# Antibody changes at the surface of a DUF1214 protein

The target is a DUF1214 domain-containing protein from Actinomycetes: MAYSQIYINPATEAVYPVCETDHLGRSLTGAHNYSITFAPDDLPPAEHFWSLTMYHRRGLLCDNVIGRHAITDRTPGLEVNDDGTLALLLQHARPSSAANWLPCPPGEFRVMLRLYGPRDLSWSPPAIVRVG

Starting antibody Fv (H: heavy chain, L: light chain, each numbered sequentially): VH: DVQLQESGPSLVKPSQTLSLTCSVTGDSIIENSWSWIRKFPGNRLEYMGYVEFGDQTGYNPSLKSRISITRDTSKNQYYLDLNSVTTEDTATYYCANGNLQYWGQGTLVTVSA VL: DIVLTQSPATLSVTPGNSVSLSCRASQSVKVDFHWYQQKSHESPRLLIKFGSQLASGIPSRFSGSGSGTDFTLSINSVETEDFGMYFCQQDKSDIDTFGGGTKLEIK

Co-folded model of the target and the binder:
Amino acid sequence: MAYSQIYINPATEAVYPVCETDHLGRSLTGAHNYSITFAPDDLPPAEHFWSLTMYHRRGLLCDNVIGRHAITDRTPGLEVNDDGTLALLLQHARPSSAANWLPCPPGEFRVMLRLYGPRDLSWSPPAIVRVG
Amino acid sequence: DVQLQESGPSLVKPSQTLSLTCSVTGDSIIENSWSWIRKFPGNRLEYMGYVEFGDQTGYNPSLKSRISITRDTSKNQYYLDLNSVTTEDTATYYCANGNLQYWGQGTLVTVSA
Amino acid sequence: DIVLTQSPATLSVTPGNSVSLSCRASQSVKVDFHWYQQKSHESPRLLIKFGSQLASGIPSRFSGSGSGTDFTLSINSVETEDFGMYFCQQDKSDIDTFGGGTKLEIK
């Protein structure tokens, strides 16, 4: 299960569900590394901007070595892959390149995707995949 | 720096609703989770529940029929309502953020006829 | 519910000596486990997060170890300001639970 939708202010803001599990239904934990990958033609359809925010399981923003609690479409220095995809790295351990790194706690965590000015309320985010 | 402060009555009669406010300064409550905890006489701590983004809540099952935690983001406050109190609800009540890193000072609430 | 059992209930120590406090979880909490100090008339203070990480502003004489079910808080060379209550807490389950506390008092 990638998500359950929550609408706080559906006219101006769509809140896609807190994702607490990977693509196989396993809990997200900083003992492992994860990615969420957006295709170039399937970025979150937000008129204004989108954000992916890291939470400790209880909804608290995490302390981390780079001071990054969220990645948005306005985050400077994000790197796309050669195939045009945008892969965001959800992990406690520092990756070799920190450009797309959204640090998580060493224990259980969850993420929230928000769209500001959503253009398509039927859109669904990609699954979070365990990669290590 | 984040600061939390509890406010409300120090004395509540049995069968009434205990209502407390937590005022938060130094951070917006919109993007985070906010908790209520109580400490009984005898030093037992009990996690009561939380409210988070989207006004989603989680409540201790022992309190689920009596507890409501809500927030007002325009005032940067969140609230505890505990219905149908008894003398066994006498405790020091704390507000805290979601990972329990920042705590209010605590407020003693006595439930007595 | 995940039950946390702290031992001993009371620990008397002469300042300058070292102590260890124990907390056992009824089932694995992996590393979702934290230690708090509460002195008289104060709010709880986070000491150790995730079993072993020292919280900001906490003196290095405090340390934590363990994962899963068995956790230890150690205080090397106890100082007079260290006396008070110590609580363990887990947040692996949806609703947190706390241990019953260990009172650290002067011998």

Every structure and binding outcome described here is computed rather than measured.

## Mutant 1

What follows from H:p.Phe53Tyr in CDR-H2 together with L:p.Asp91Leu in CDR-L3?

Predicted binding is far weaker than for the starting template. Originally, H:Phe53 rests against target Val18 and Met112, and L:Asp91 hydrogen-bonds to target His56. The mutant cannot be placed reliably. A hydroxyl in a nonpolar patch or the loss of a polar partner for His56 could be responsible.

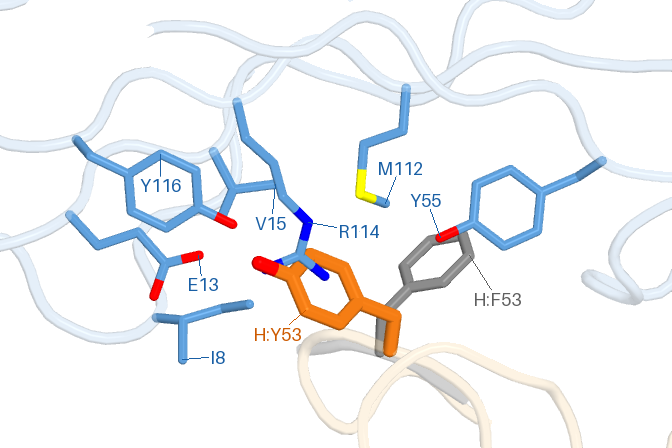
H:p.Phe53Tyr is overlaid on the template's pose near target Tyr55, Met112 and Arg114, with the old side chain gray, the new orange and the target blue. These views use one predicted model apiece and draw its polar contacts as dashes; the text counts only contacts that most of the models share.

## Mutant 2

How does H:p.Ser33Gly in CDR-H1 fare alongside H:p.Gly54Phe in CDR-H2?

The pair comes out ahead in the prediction and becomes the template. H:Gly33 uses its backbone to keep the hydrogen bond serine made with target Arg58's backbone. H:Gly54 only grazed target Ile6, whereas phenylalanine meets target Tyr7 and Tyr16. L:Asp91 also gains a backbone hydrogen bond to target Arg57. Aromatic contact may help, but neither change is tested alone.

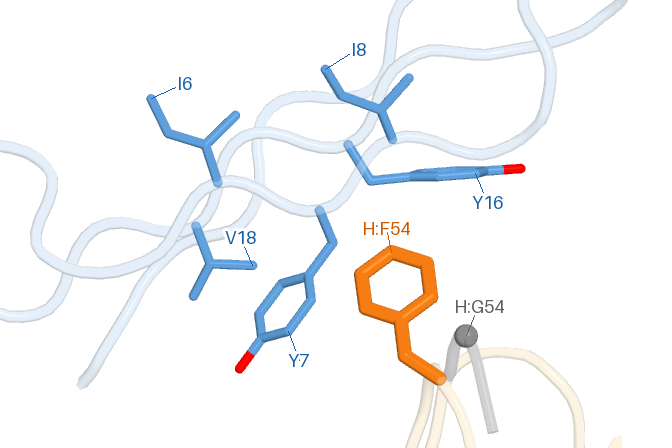
H:p.Gly54Phe is shown with target Ile6, Tyr7 and Tyr16.

## Mutant 3

What does a larger ring do in H:p.Phe54Trp?

Predicted affinity decreases, so phenylalanine stays. Tryptophan retains target Tyr7 but trades Tyr16 for Val15, Pro17 and Met112, while neighboring H:Phe53 loses target Arg110. The extra bulk seems to shift how the loop sits.

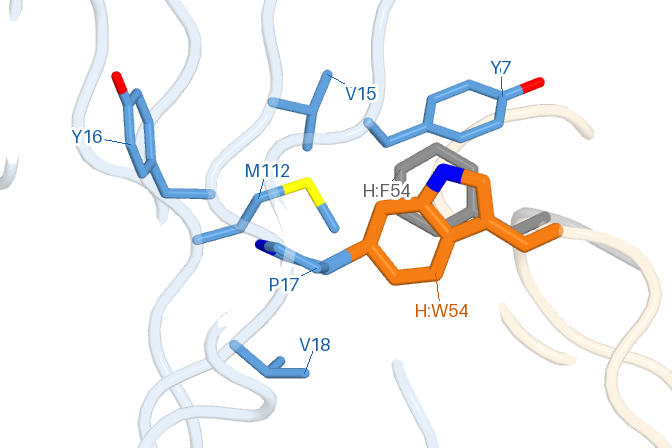
H:p.Phe54Trp is shown among target Tyr7, Val15, Tyr16, Pro17 and Met112.

## Mutant 4

What happens when H:p.Glu31Lys in CDR-H1 joins L:p.Phe50Ile in CDR-L2?

The mutant falls far behind in the prediction and is dropped. In the template, H:Glu31 forms a salt bridge with target Arg114 and a backbone hydrogen bond to target Tyr55, while L:Phe50 lies against target His56, Pro105 and Pro106. No dependable binding arrangement emerges. Lysine may repel Arg114, and isoleucine lacks the flat face that suits histidine and proline rings.

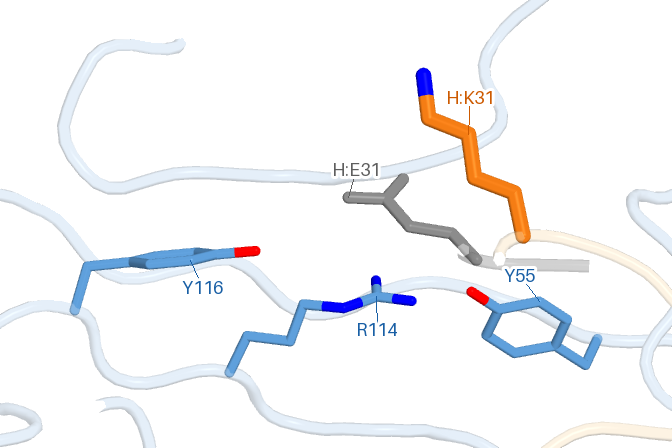
H:p.Glu31Lys is shown with target Tyr55, Arg114 and Tyr116.

## Mutant 5

What is the effect of H:p.Phe54Pro combined with H:p.Gln101Glu in CDR-H3?

Predicted binding is stronger, and both changes enter the template. H:Phe54 touched target Tyr7 and Tyr16, and H:Gln101 touched target Cys62, yet neither replacement makes a lasting contact. H:Phe53 gains target Tyr16 while losing Tyr55 and Arg110, H:Asn99 gains a hydrogen bond to target Gly59's backbone, and H:Glu31 loses its salt bridge. Proline might favorably stiffen CDR-H2, though the contacts leave the cause unclear.

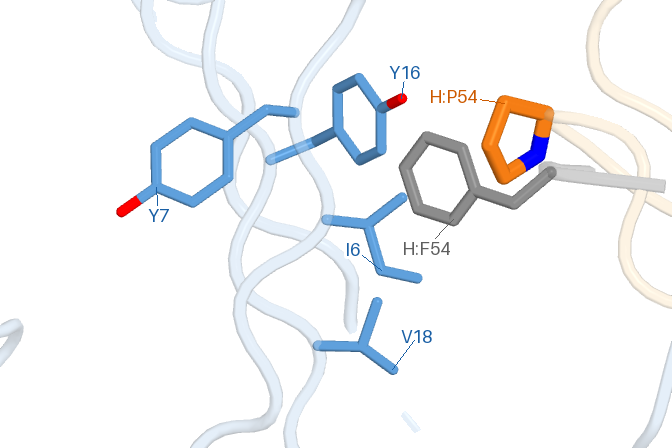
H:p.Phe54Pro is shown with target Tyr7, Tyr16 and Val18.

## Mutant 6

How does CDR-L3 respond to L:p.Lys92Thr with L:p.Ser93Arg?

Together they are predicted to diminish binding, and the template stands. L:Lys92 forms a salt bridge with target Glu108, which the short, neutral threonine merely brushes. The backbone hydrogen bond from L:93 moves from target Arg57 to Arg58, and framework H:Tyr47 loses its bond to Arg58. The missing charge pair and an added arginine beside the target's arginines are both plausible costs.

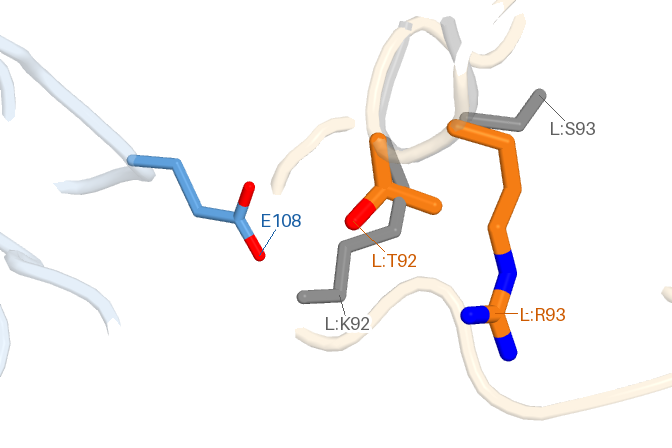
L:p.Lys92Thr and L:p.Ser93Arg are shown with target Glu108.

## Mutant 7

What comes of removing a side chain through H:p.Glu31Gly?

Predicted affinity decreases sharply, so glutamate remains. H:Glu31 leans on target Arg114 and bonds through its backbone to target Tyr55; with glycine, the complex has no trustworthy placement. Since mutant 5 tolerates losing the salt bridge, side-chain contact or loop shape may matter more than that charge pair.

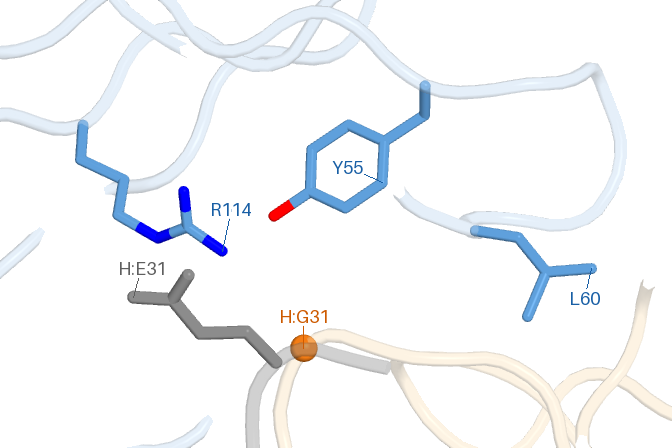
H:p.Glu31Gly is shown near target Tyr55, Leu60 and Arg114.

## Mutant 8

Where do H:p.Asn32Asp in CDR-H1 and H:p.Asn99Lys in CDR-H3 leave the design?

It comes out behind in the prediction, and neither change is kept. Position H:32 shifts its contact and hydrogen bond from target Leu60 to Leu61. H:Lys99 lies along target Leu60, Leu61 and Cys62, giving up asparagine's hold on His56 and Gly59. H:Gly33 also loses its bond to target Arg58. The antibody appears to slip along this target loop, despite a new salt bridge between L:Lys30 and target Glu108.

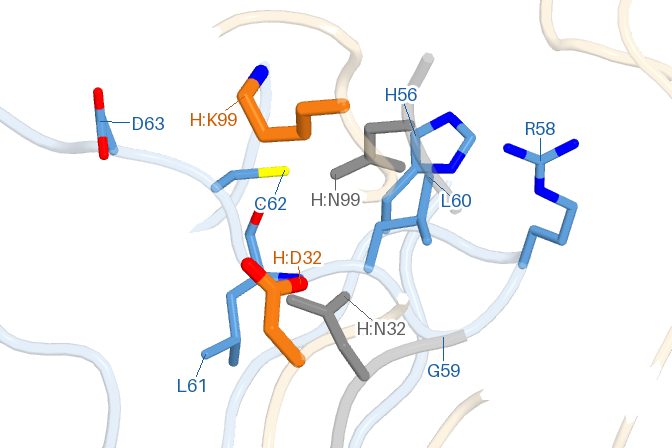
H:p.Asn32Asp and H:p.Asn99Lys are shown beside the target loop from His56 to Asp63.

## Mutant 9

What does H:p.Gly98Lys do in CDR-H3?

Predicted binding is much weaker, and the template keeps glycine. The backbone of H:Gly98 hydrogen-bonds to target Arg58, whereas the mutant finds no convincing position on the target. A long, positive side chain probably crowds this close approach and repels the nearby arginines.

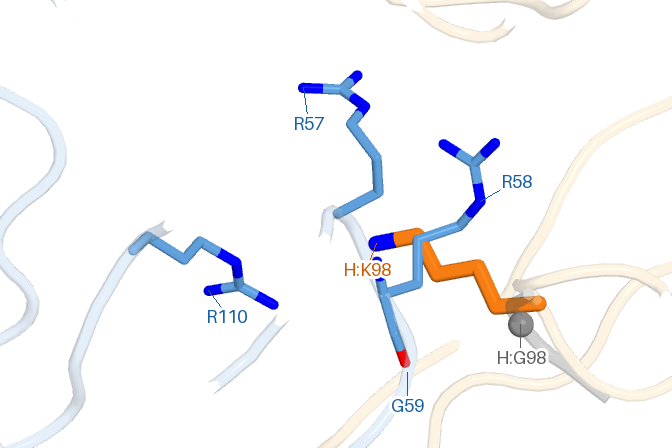
H:p.Gly98Lys is superimposed on the template's pose beside target Arg57, Arg58, Gly59 and Arg110.

## Mutant 10

What results from swapping an amide for an acid in H:p.Asn99Asp?

The change is predicted to diminish binding and is discarded. Asparagine contacts target His56 and bonds to Gly59's backbone; aspartate only skims the stretch from Leu60 to Asp63. As in mutant 8, H:32 slides to target Leu61 and H:Gly33 releases target Arg58. With either charge at H:99 accompanied by this slip, the neutral amide likely helps align the loops.

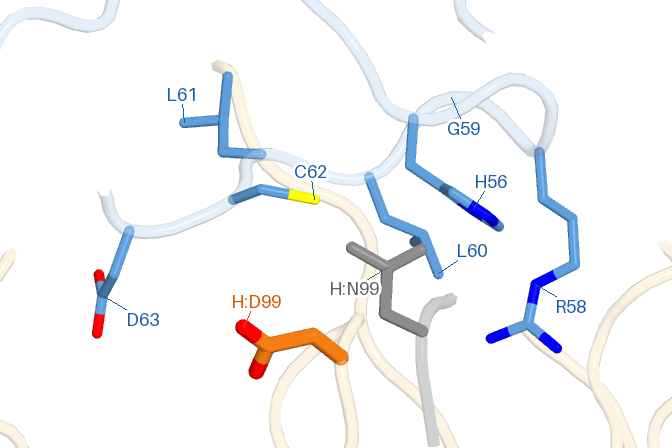
H:p.Asn99Asp is shown with target His56, Gly59, Leu60 and Leu61.

## Mutant 11

How do H:p.Tyr50Asp and H:p.Glu52Leu perform together in CDR-H2?

Predicted affinity decreases, leaving the template unchanged. H:Asp50 replaces tyrosine's contact against target Arg58 with a salt bridge, while H:Leu52 touches target Gly59 and forfeits glutamate's salt bridge to Arg110. H:Glu31 regains its bridge to target Arg114, but H:Asn32 and H:Gly33 slip as before. The new charge pairs apparently cannot make up for the lost fit.

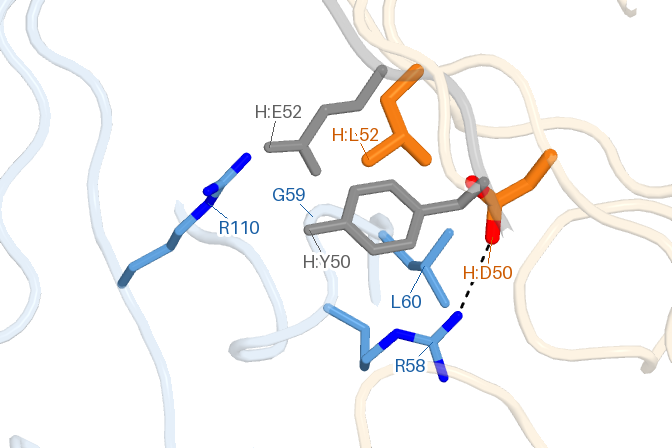
H:p.Tyr50Asp and H:p.Glu52Leu are shown with target Arg58, Gly59 and Arg110.

## Mutant 12

What is the outcome of H:p.Tyr102Ile at the end of CDR-H3?

This change is predicted to boost binding and joins the template. Tyrosine has no persistent target contact, but isoleucine settles against target Cys62. H:Asn99 adds a hydrogen bond to target His56's backbone, while L:Asp32 stops pressing against target Glu108. A compact hydrophobic side chain plausibly suits cysteine and helps CDR-H3 seat.

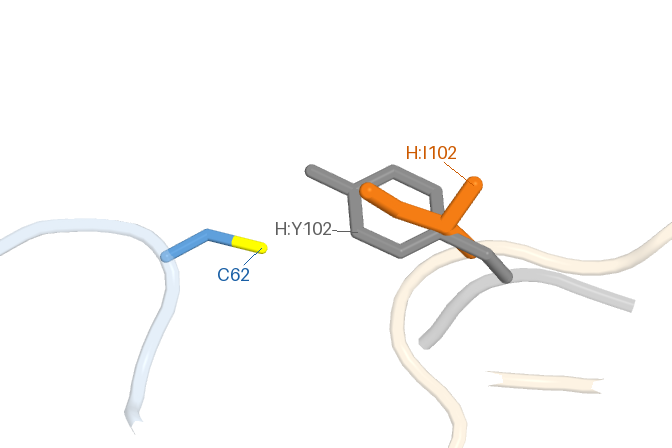
H:p.Tyr102Ile is shown with target Cys62.

## Mutant 13

What follows from L:p.Asp32Arg in CDR-L1 plus L:p.Gln53Ile in CDR-L2?

The pair lands far behind in the prediction and is not retained. L:Asp32 bonds to target Glu108's backbone despite their like charges, and L:Gln53 bonds to target His92 and touches Pro106. The mutant's placement is too uncertain to assign contacts. Arginine might complement Glu108, but its bulk, or isoleucine's inability to form a side-chain hydrogen bond, could outweigh that.

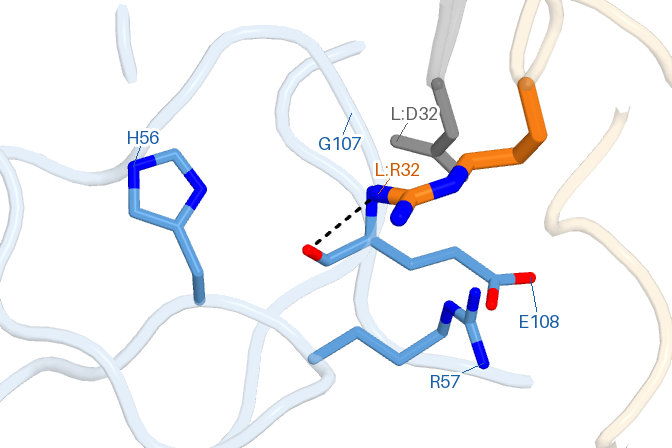
L:p.Asp32Arg is shown with target His56, Arg57, Gly107 and Glu108.

## Mutant 14

How does H:p.Tyr50Gln fare with L:p.Lys92Asp?

Predicted binding is far weaker, so the template holds. H:Gln50 hydrogen-bonds to target Arg58 where the ring once lay. L:Asp92 keeps the backbone bond to target Arg57 but turns a salt bridge with Glu108 into a like-charge encounter. L:Lys30 pairs with Glu108 instead, while H:Asn32, H:Gly33 and H:Asn99 lose bonds to target Leu60, Arg58 and His56, respectively. Repulsion and the missing ring may both contribute.

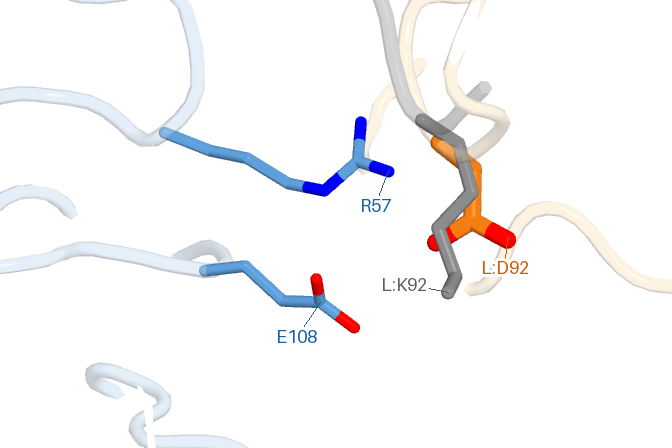
L:p.Lys92Asp is shown with target Arg57 and Glu108.

## The resulting design

Mutant 12 is the overall best, with a confidently modelled interface and far stronger predicted binding than the start. It carries H:p.Ser33Gly, H:p.Gly54Pro, H:p.Gln101Glu and H:p.Tyr102Ile; in this model, H:Glu101 also bonds to target Cys62's backbone.

Its sequence is: VH: DVQLQESGPSLVKPSQTLSLTCSVTGDSIIENGWSWIRKFPGNRLEYMGYVEFPDQTGYNPSLKSRISITRDTSKNQYYLDLNSVTTEDTATYYCANGNLEIWGQGTLVTVSA VL: DIVLTQSPATLSVTPGNSVSLSCRASQSVKVDFHWYQQKSHESPRLLIKFGSQLASGIPSRFSGSGSGTDFTLSINSVETEDFGMYFCQQDKSDIDTFGGGTKLEIK

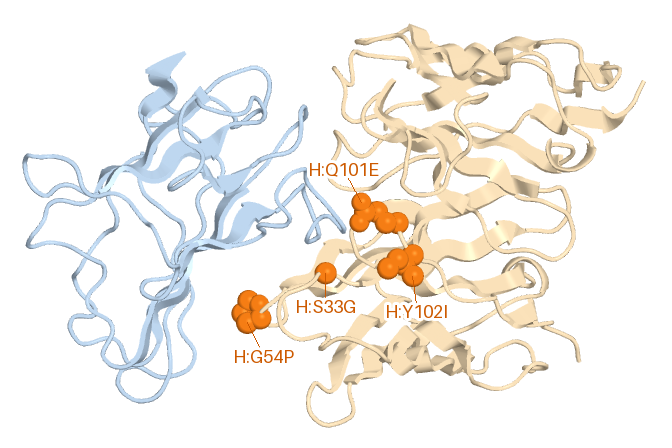
The whole complex is shown with the target pale blue, the antibody pale orange and side chains differing from the start as orange spheres.

## What the target wants

The predictions favor a close grip on the target loop from His56 to Cys62. Neutral amides at H:32 and H:99 bond to its backbone, glycines at H:33 and H:98 allow close approach, and isoleucine at H:102 covers Cys62. Around this grip they favor glutamate at H:31 against target Arg114, and proline over the large aromatics at H:54, though proline is tested only alongside H:Glu101.

Other preferences are less certain, resting on paired changes or modelled contacts alone. Aromatic rings at H:50, H:53 and L:50 lie against target Arg58, Met112 and Pro105–Pro106, respectively. Acids at H:52, L:94 and L:96 pair with target Arg110, Arg57 and Arg58, and lysine at L:92 with Glu108. Polar side chains at L:32, L:53 and L:91 supply hydrogen bonds.

The predictions argue against glycine at H:31, lysine at H:98, charge at H:99 and tryptophan at H:54, and against gaining a salt bridge at the expense of the backbone grip.